Editing a nanobody against a Corallococcus NAD(P)H-binding protein

The surface this nanobody covers is a largely hydrophobic helical patch, bordered by loops and the end of a strand. It belongs to an NAD(P)H-binding protein from Corallococcus exiguus, and the sequence here may be just one domain. All the structures and binding outcomes below are computed, and none is measured.

Target: MMRILVIGAAGNTGRPIAEGLTAEGFTVRTATRDTRPPVTAAEHVRFDWADLSTHRPALEGVDRMYVLAPALVEDPSVLMIPVLERALAGGVRRVVLLSASVVPEEGPGLGKVHHFLRGHVSEWSVLQPSWFMQNFISPVHHHHASLRRDGRLVTATGQGRVGFVDAEDIAAVGVRALADAKSHDTAQVITG

Starting nanobody: EVQLQASGGGFVQPGGSLRLSCAASGATLSNSITGWFRQAPGKEREFVSAILTLGGVTHYYADSVKGRFTISRDNSKNTVYLQMNSLRAEDTATYYCAWARVSVDGVGPVYWGQGTQVTVSS

Predicted structure:
Amino acid sequence: MMRILVIGAAGNTGRPIAEGLTAEGFTVRTATRDTRPPVTAAEHVRFDWADLSTHRPALEGVDRMYVLAPALVEDPSVLMIPVLERALAGGVRRVVLLSASVVPEEGPGLGKVHHFLRGHVSEWSVLQPSWFMQNFISPVHHHHASLRRDGRLVTATGQGRVGFVDAEDIAAVGVRALADAKSHDTAQVITG
Amino acid sequence: EVQLQASGGGFVQPGGSLRLSCAASGATLSNSITGWFRQAPGKEREFVSAILTLGGVTHYYADSVKGRFTISRDNSKNTVYLQMNSLRAEDTATYYCAWARVSVDGVGPVYWGQGTQVTVSS
């Protein structure tokens, strides 16, 4: 039975990926910093890139994995690459990384992880969403409610909303990269 | 709570220069988008410039300001600057700074600072 580890399964892309893989009949292990599972899945573990005690329980028996950088870390490669090396040694054959279109391979930080996957992982994919400036400069985002000193500015239009643009599109690509029998072995810019 | 303090506006003759500052508190400039928008009377707010920090630093400019405006940041002061050179009458507007947290997994809510007025006139 194929076991797929989804790191960040409470997040905007990880949740729909875990749900999609479960719907396709895979054994999904969700991994978040919380001990409570974020969705219904076969298994759940607490996982923290910076807490070595969480790594072995998360990686045991895993065939494929979805990974993304820890938040608020300047160089995620320092934490991620050692864990990925352990995963490969433990039998993981496929790794799907969430990156971004603005992060080139061999660039700083996450680019190093991208480069590591291409050079050391037999089955790999890198997802590179390009959504950040669209969401920042979109007229819809200009009208979304946010807290400011004068607070009244946003609510005067009555048109505010907060959105995750294209998380479902990214997740659909991630499910295919993880589930397909043939590995994609590519970096893919996702525009929506 | 995220708060943005915009300053540096004023009156200037055409061809002159101004430097706007956006000081952030309760927010960091890493893993974020910070930028400037402007709104002239009777017009919609428009994008001017931004810095995206995610795995690296990327600078963005509206076509109308490229080559004249430069956005920069000073992480030690948690402040973003907009250097505006070769100012024109059409640059007259209220300038607003904005900030949003980013991760590879998305863009958070946008927070806005109060405006600072820039007036370019003889």
């Amino acid at each position: 039975m194929m076991r797929i580890l989804v790191i960040g399964a409470a997040g905007n892309t990880g949740r729909p990926i875990a749900e999609g893989l479960t719907a396709e009949g895979f054994t999904v292990r969700t991994a978040t910093r919380d001990t409570r599972p974020p969705v219904t899945a076969a298994e759940h573990v607490r996982f923290d890139w910076a807490d070595l005690s969480t790594h072995r329980p998360a990686l045991e028996g895993v065939d494929r994995m979805y990974v993304l950088a820890p938040a608020l870390v300047e160089d995620p490669s320092v934490l991620m690459i050692p864990v990925l090396e352990r995963a490969l040694a433990g039998g993981v054959r496929r790794v799907v990384l969430l990156s971004a279109s603005v992060v080139p391979e061999e660039g700083p930080g996450l680019g190093k992880v991208h480069h590591f996957l291409r050079g050391h992982v037999s089955e790999w994919s890198v997802l590179q969403p390009s959504w950040f400036m669209q969401n920042f400069i979109s007229p819809v985002h200009h009208h979304h409610a946010s807290l400011r000193r004068d607070g009244r500015l946003v609510t005067a239009t009555g048109q505010g909303r907060v959105g995750f643009v294209d998380a479902e599109d990214i997740a659909a690509v991630g499910v295919r990269a993880l589930a397909d029998a043939k590995s994609h072995d590519t970096a893919q810019v996702i525009t929506g | 709570e995220v708060q943005l303090q915009a300053s540096g506006g004023g009156f200037v003759q055409p061809g002159g220069s101004l430097r706007l500052s956006c000081a952030a508190s309760g927010a960091t400039l890493s893993n974020s988008i910070t930028g400037w928008f402007r709104q002239a009377p009777g017009k919609e707010r428009e994008f001017v410039s931004a810095i995206l920090t995610l795995g690296g630093v990327t600078h963005y400019y509206a076509d109308s300001v490229k080559g004249r405006f430069t956005i920069s940041r000073d992480n030690s002061k948690n402040t973003v600057y907009l250097q505006m050179n070769s100012l024109r009458a059409e640059d007259t507007a209220t300038y607003y700074c904005a900030w949003a947290r980013v991760s590879v997994d998305g863009v958070g809510p946008v927070y806005w600072g109060q405006g600072t007025q820039v007036t370019v006139s003889s």

Numbering runs sequentially along each chain, without an antibody scheme. At the start, the binder's framework and CDR loops gather around target F132, M133 and F136, while binder D105 hydrogen-bonds to target N12 and T13. Each variant edits the parent sequence, meaning the best design so far, and is compared with it.

Q: Should I expect N31->F to boost binding?

A: Yes, a boost is predicted. In CDR1, N31 only grazes target L72 and V73, whereas phenylalanine rests against both and reaches target E74. The pose shifts and binder V102 leaves target F132, but better cover for a greasy loop probably outweighs that. The edit joins the parent sequence.

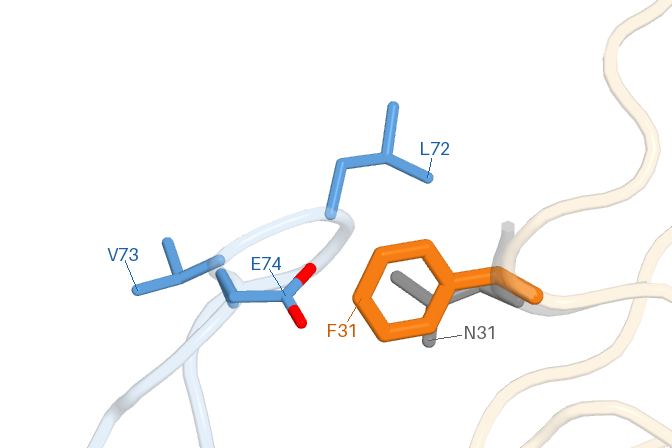
N31->F beside target L72, V73 and E74, with the old side chain gray, the new one orange and target residues blue. The close-ups each come from a single predicted structure, whose polar contacts are dashed; the text follows the consensus of the predictions, so the two can differ.

Q: Is L54->T affinity-enhancing, affinity-reducing or neutral?

A: Strongly affinity-reducing, by prediction. L54 in CDR2 lies against target F132, and with threonine the binder has no reliable pose. The shorter, more polar side chain may be a poor partner for that ring.

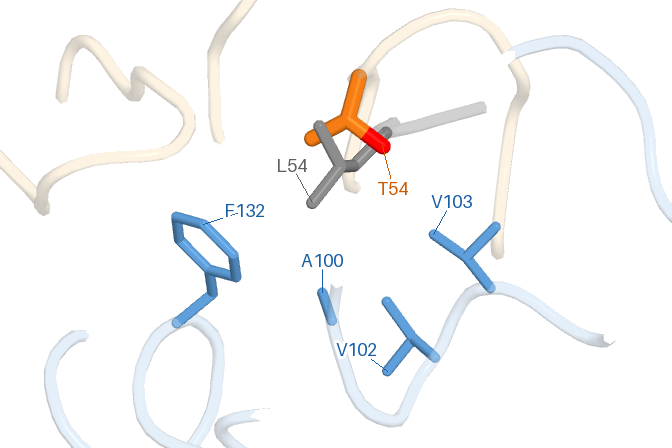
L54->T with target A100, V102, V103 and F132.

Q: So if I introduce A50->S, does binding go down?

A: Yes, predicted binding drops. A50 in CDR2 nestles against target M133 and F136, but serine makes no consistent contact. The pose shifts, several hydrophobic contacts go, and binder L54 and V102 meet target W131. A hydroxyl seems unwelcome in this nonpolar spot.

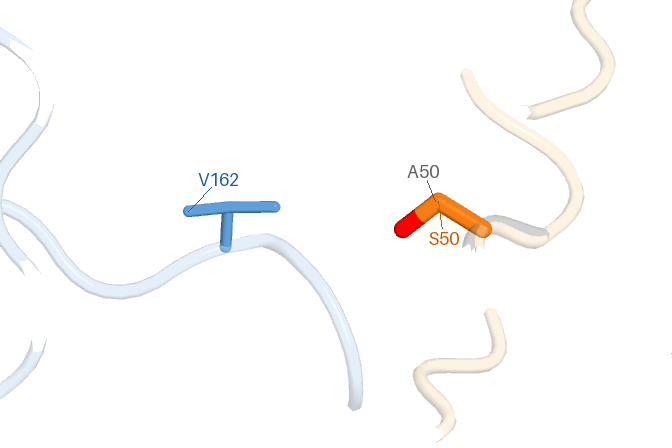
A50->S with target V162, the old binder overlaid on the new pose.

Q: Should I expect the binder edit A100->V to strengthen binding?

A: No, expect a steep decline. This CDR3 alanine sits against target F136, which the larger valine hardly reaches. The binder shifts toward target W131, and its V107 loses target F132 and N135. There is probably too little room for a branched side chain.

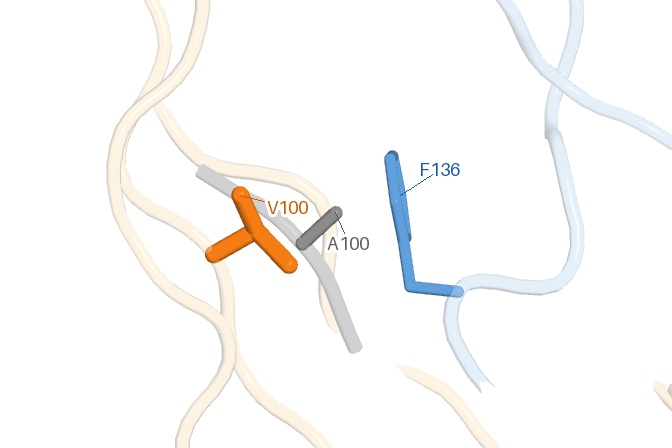
Binder A100->V next to target F136.

Q: How does V110->R classify: affinity-enhancing, affinity-reducing or neutral?

A: Affinity-enhancing, as modelled. The CDR3 valine touches only target F136. Arginine keeps that contact, adds target P139 and hydrogen-bonds to the backbone of target F136 and I137. Its long stem and polar tip appear to suit a helix end, where backbone carbonyls tend to be exposed. This edit is carried forward.

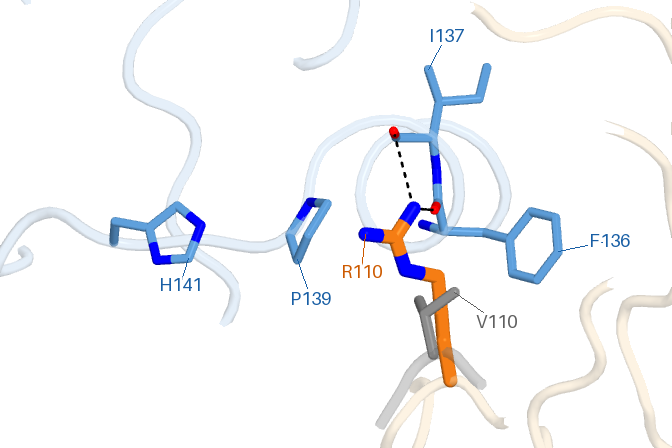
V110->R with target F136, I137, P139 and H141.

Q: If I introduce L54->T + A98->P, does binding go down?

A: Yes, it is predicted to fall sharply. In the parent sequence, L54 touches target V102 and F132, and A98, at the base of CDR3, touches target F136. The variant has no dependable pose. L54->T did the same alone earlier, so proline's share is unknown.

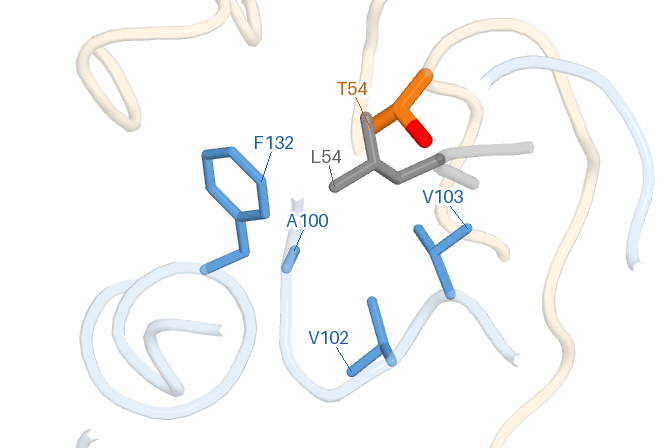
The L54->T edit of this pair, with target A100, V102, V103 and F132.

Q: Should I expect F31->I + V104->Y to boost binding?

A: Yes, a boost is likely. Isoleucine keeps phenylalanine's contacts with target L72, V73 and E74. In CDR3, V104 touches target L68, L98 and S99, while tyrosine retains S99 and spreads to target A69, A100, V103 and L110. Binder D105 loses target L98. The ring may fill this pocket better, though this variant alone cannot divide the credit. Both edits enter the parent sequence.

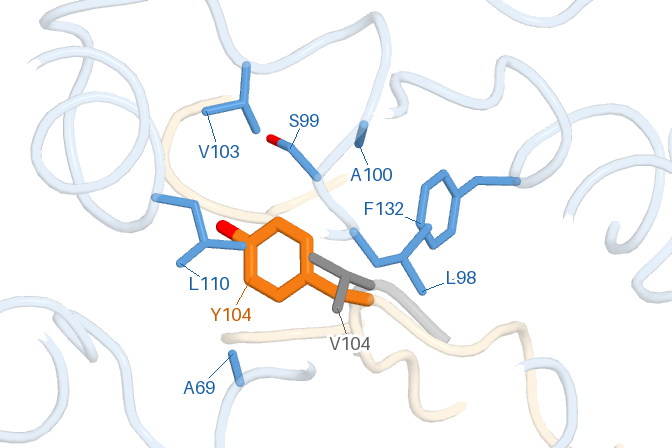
V104->Y among target A69, L98, S99, A100, V103, L110 and F132.

Q: Would you class L54->F as affinity-enhancing, affinity-reducing or neutral?

A: Affinity-reducing, with a large predicted loss. Phenylalanine keeps leucine's contact with target F132 and adds target V103, and binder D105 gains target G11. However, binder R101 loses target L72 and binder Y104 loses target A100. The bulkier ring may unsettle CDR3. Together with threonine, this suggests a site sensitive to size and shape.

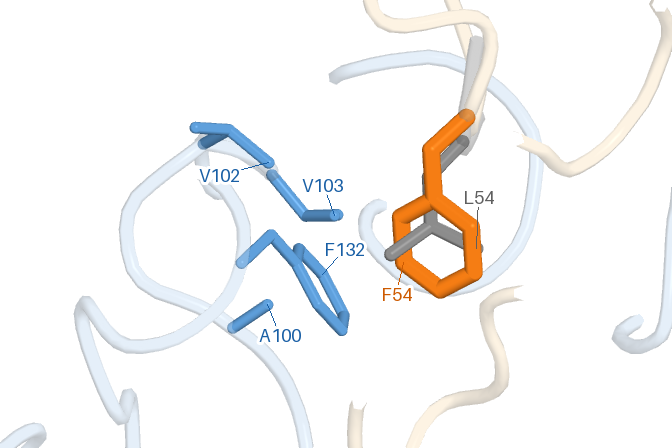
L54->F with target A100, V102, V103 and F132.

Q: So with G55->P, does binding go down?

A: Yes, it drops in the prediction. G55 in CDR2 just brushes target P108, while proline contacts target E74, P108 and G109. Those added contacts don't explain the loss. The loop may need a backbone shape that glycine allows and proline restricts.

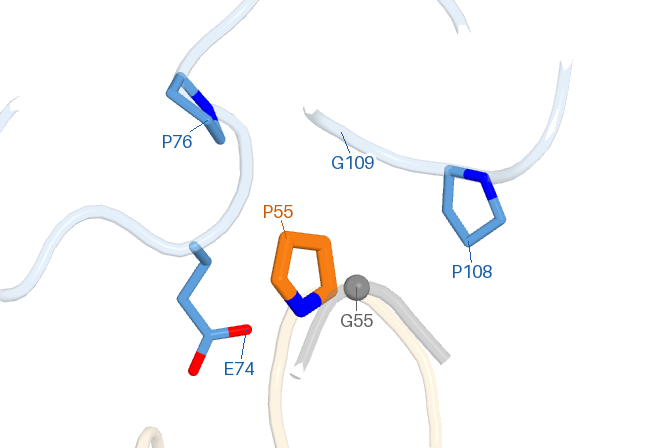
G55->P near target E74, P76, P108 and G109.

Q: Should I expect L54->F + A98->K to improve binding?

A: No, expect a decline. F54 again adds target V103 to its F132 contact. Lysine lies against target F136, as alanine does, and also hydrogen-bonds to its backbone. Binder R110 gains a backbone bond to target N135, but binder I31 loses target V73 and E74, and binder L52 loses target F132. The fall is milder than with L54->F alone, so lysine may offset some of the cost.

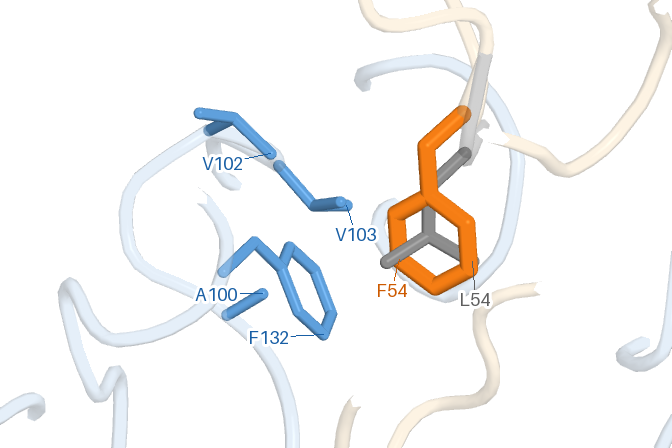
The L54->F edit of this pair, with target A100, V102, V103 and F132.

Q: Is Y104->M affinity-enhancing, affinity-reducing or neutral?

A: Markedly affinity-reducing, by prediction. Methionine keeps target S99 and L110 and picks up target L98, but gives up tyrosine's contacts with target A69, A100 and V103. Binder L52 also leaves target F132. A slim, flexible chain seems unable to stand in for the broad ring.

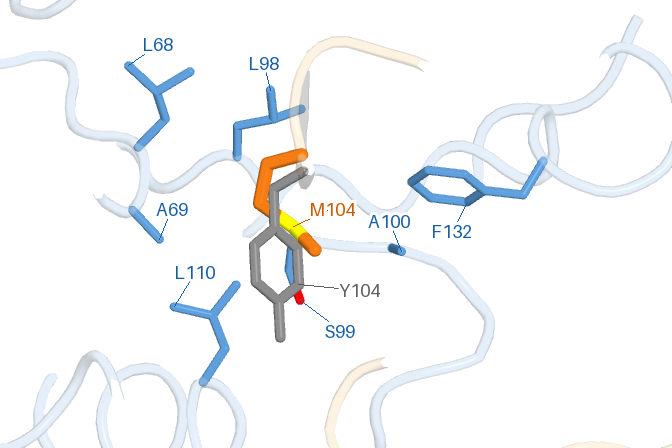
Y104->M among target L68, A69, L98, S99, A100, L110 and F132.

Q: If I introduce I33->Y, does binding go down?

A: Yes, predicted binding falls a long way. I33 in CDR1 sits on target M133 and F136. Tyrosine keeps F136 but trades M133 for target F132, and binder F47 loses M133 too. The ring probably crowds a closely fitted core, which a new bond from binder R110 to the target S138 backbone does not appear to make up for.

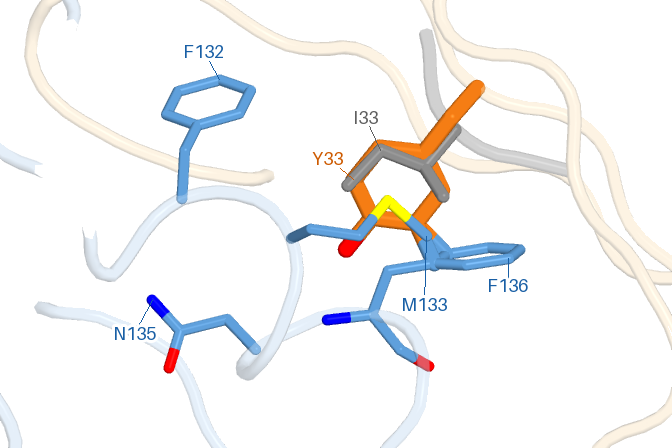
I33->Y with target F132, M133, N135 and F136.

Q: Should I expect Y104->L to boost binding?

A: No, expect a large decline. Like methionine, leucine touches target L98, S99 and L110 and misses target A69, A100 and V103. Binder D105 also loses target L68. Hydrophobicity without tyrosine's reach seems insufficient.

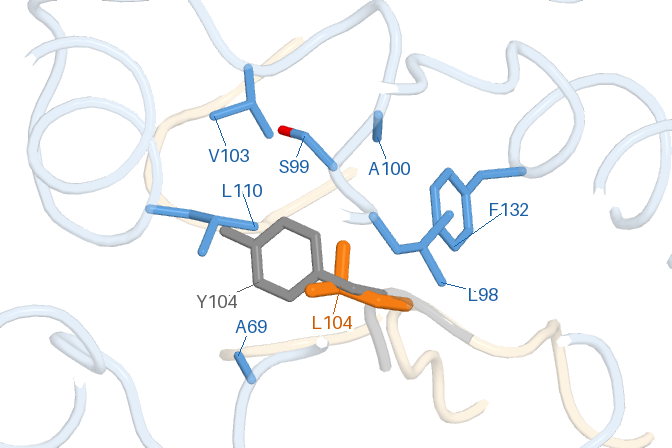
Y104->L among target A69, L98, S99, A100, V103, L110 and F132.

Q: How does S30->K + R110->Y classify: affinity-enhancing, affinity-reducing or neutral?

A: Heavily affinity-reducing, as modelled. In CDR1, S30 only skims target E74, while lysine forms a salt bridge with it. Tyrosine replaces arginine's backbone bonds to target F136 and I137 with one to target N135. It stays against F136 but swaps target P139 for H141 and H142, and the pose shifts. Losing arginine's grip is a plausible cause, but neither edit is tested alone.

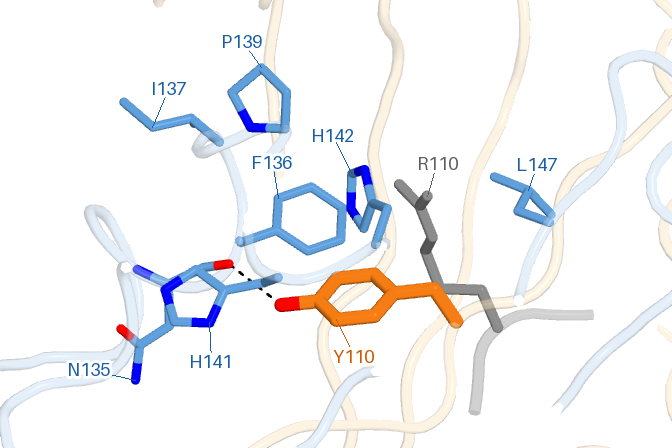
R110->Y with target N135, F136, I137, P139, H141, H142 and L147.

Q: So if I introduce Y104->V, does binding go down?

A: Yes, it is predicted to drop steeply. Valine touches target L98, S99 and L110 and makes a backbone hydrogen bond to target W131, but it too misses target A69, A100 and V103. Because this restores the original residue while keeping I31, it supports tyrosine as the source of the earlier paired gain.

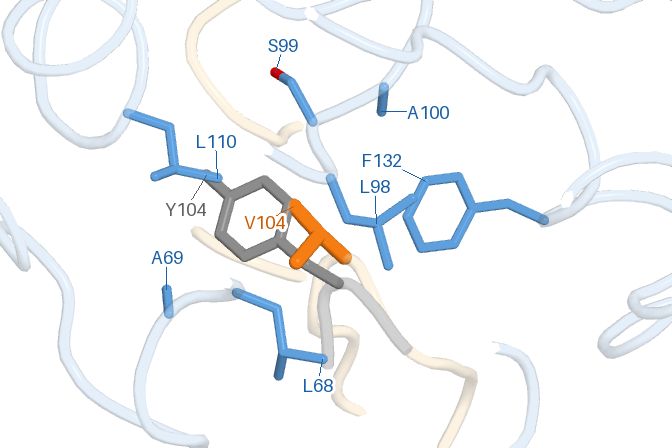
Y104->V among target L68, A69, L98, S99, A100, L110 and F132.

The best design overall carries N31->I + V104->Y + V110->R. It is predicted to bind far better than the starting nanobody, and its interface is modelled with confidence.

Final nanobody: EVQLQASGGGFVQPGGSLRLSCAASGATLSISITGWFRQAPGKEREFVSAILTLGGVTHYYADSVKGRFTISRDNSKNTVYLQMNSLRAEDTATYYCAWARVSYDGVGPRYWGQGTQVTVSS

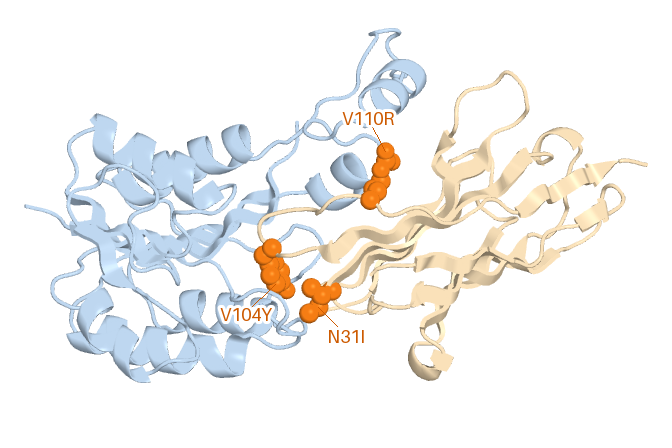
The final complex, with the target pale blue, the binder pale orange and the side chains that differ from the start as orange spheres.

For this target, the predictions favor a snug hydrophobic core over target F132, M133, F136 and I137. On the binder, that means small alanines at 50 and 100, isoleucine at 33 and leucine at 54, alongside framework F37, F47 and Y60. Around the core, they favor a hydrophobic residue at binder 31 for target L72 and V73, tyrosine at 104 to span the pocket from target A69 to V103, and arginine at 110 for the backbone of target F136 and I137. Binder D105 bonds to target N12 and T13 in both the starting and final designs, though no variant tests it.

The predictions disfavor extra bulk at binder 33, 54 or 100, small polar residues at 50 or 54, proline at 55 and aliphatic replacements for Y104. An added contact or salt bridge is no guarantee of better predicted binding, so check what the rest of the interface gives up.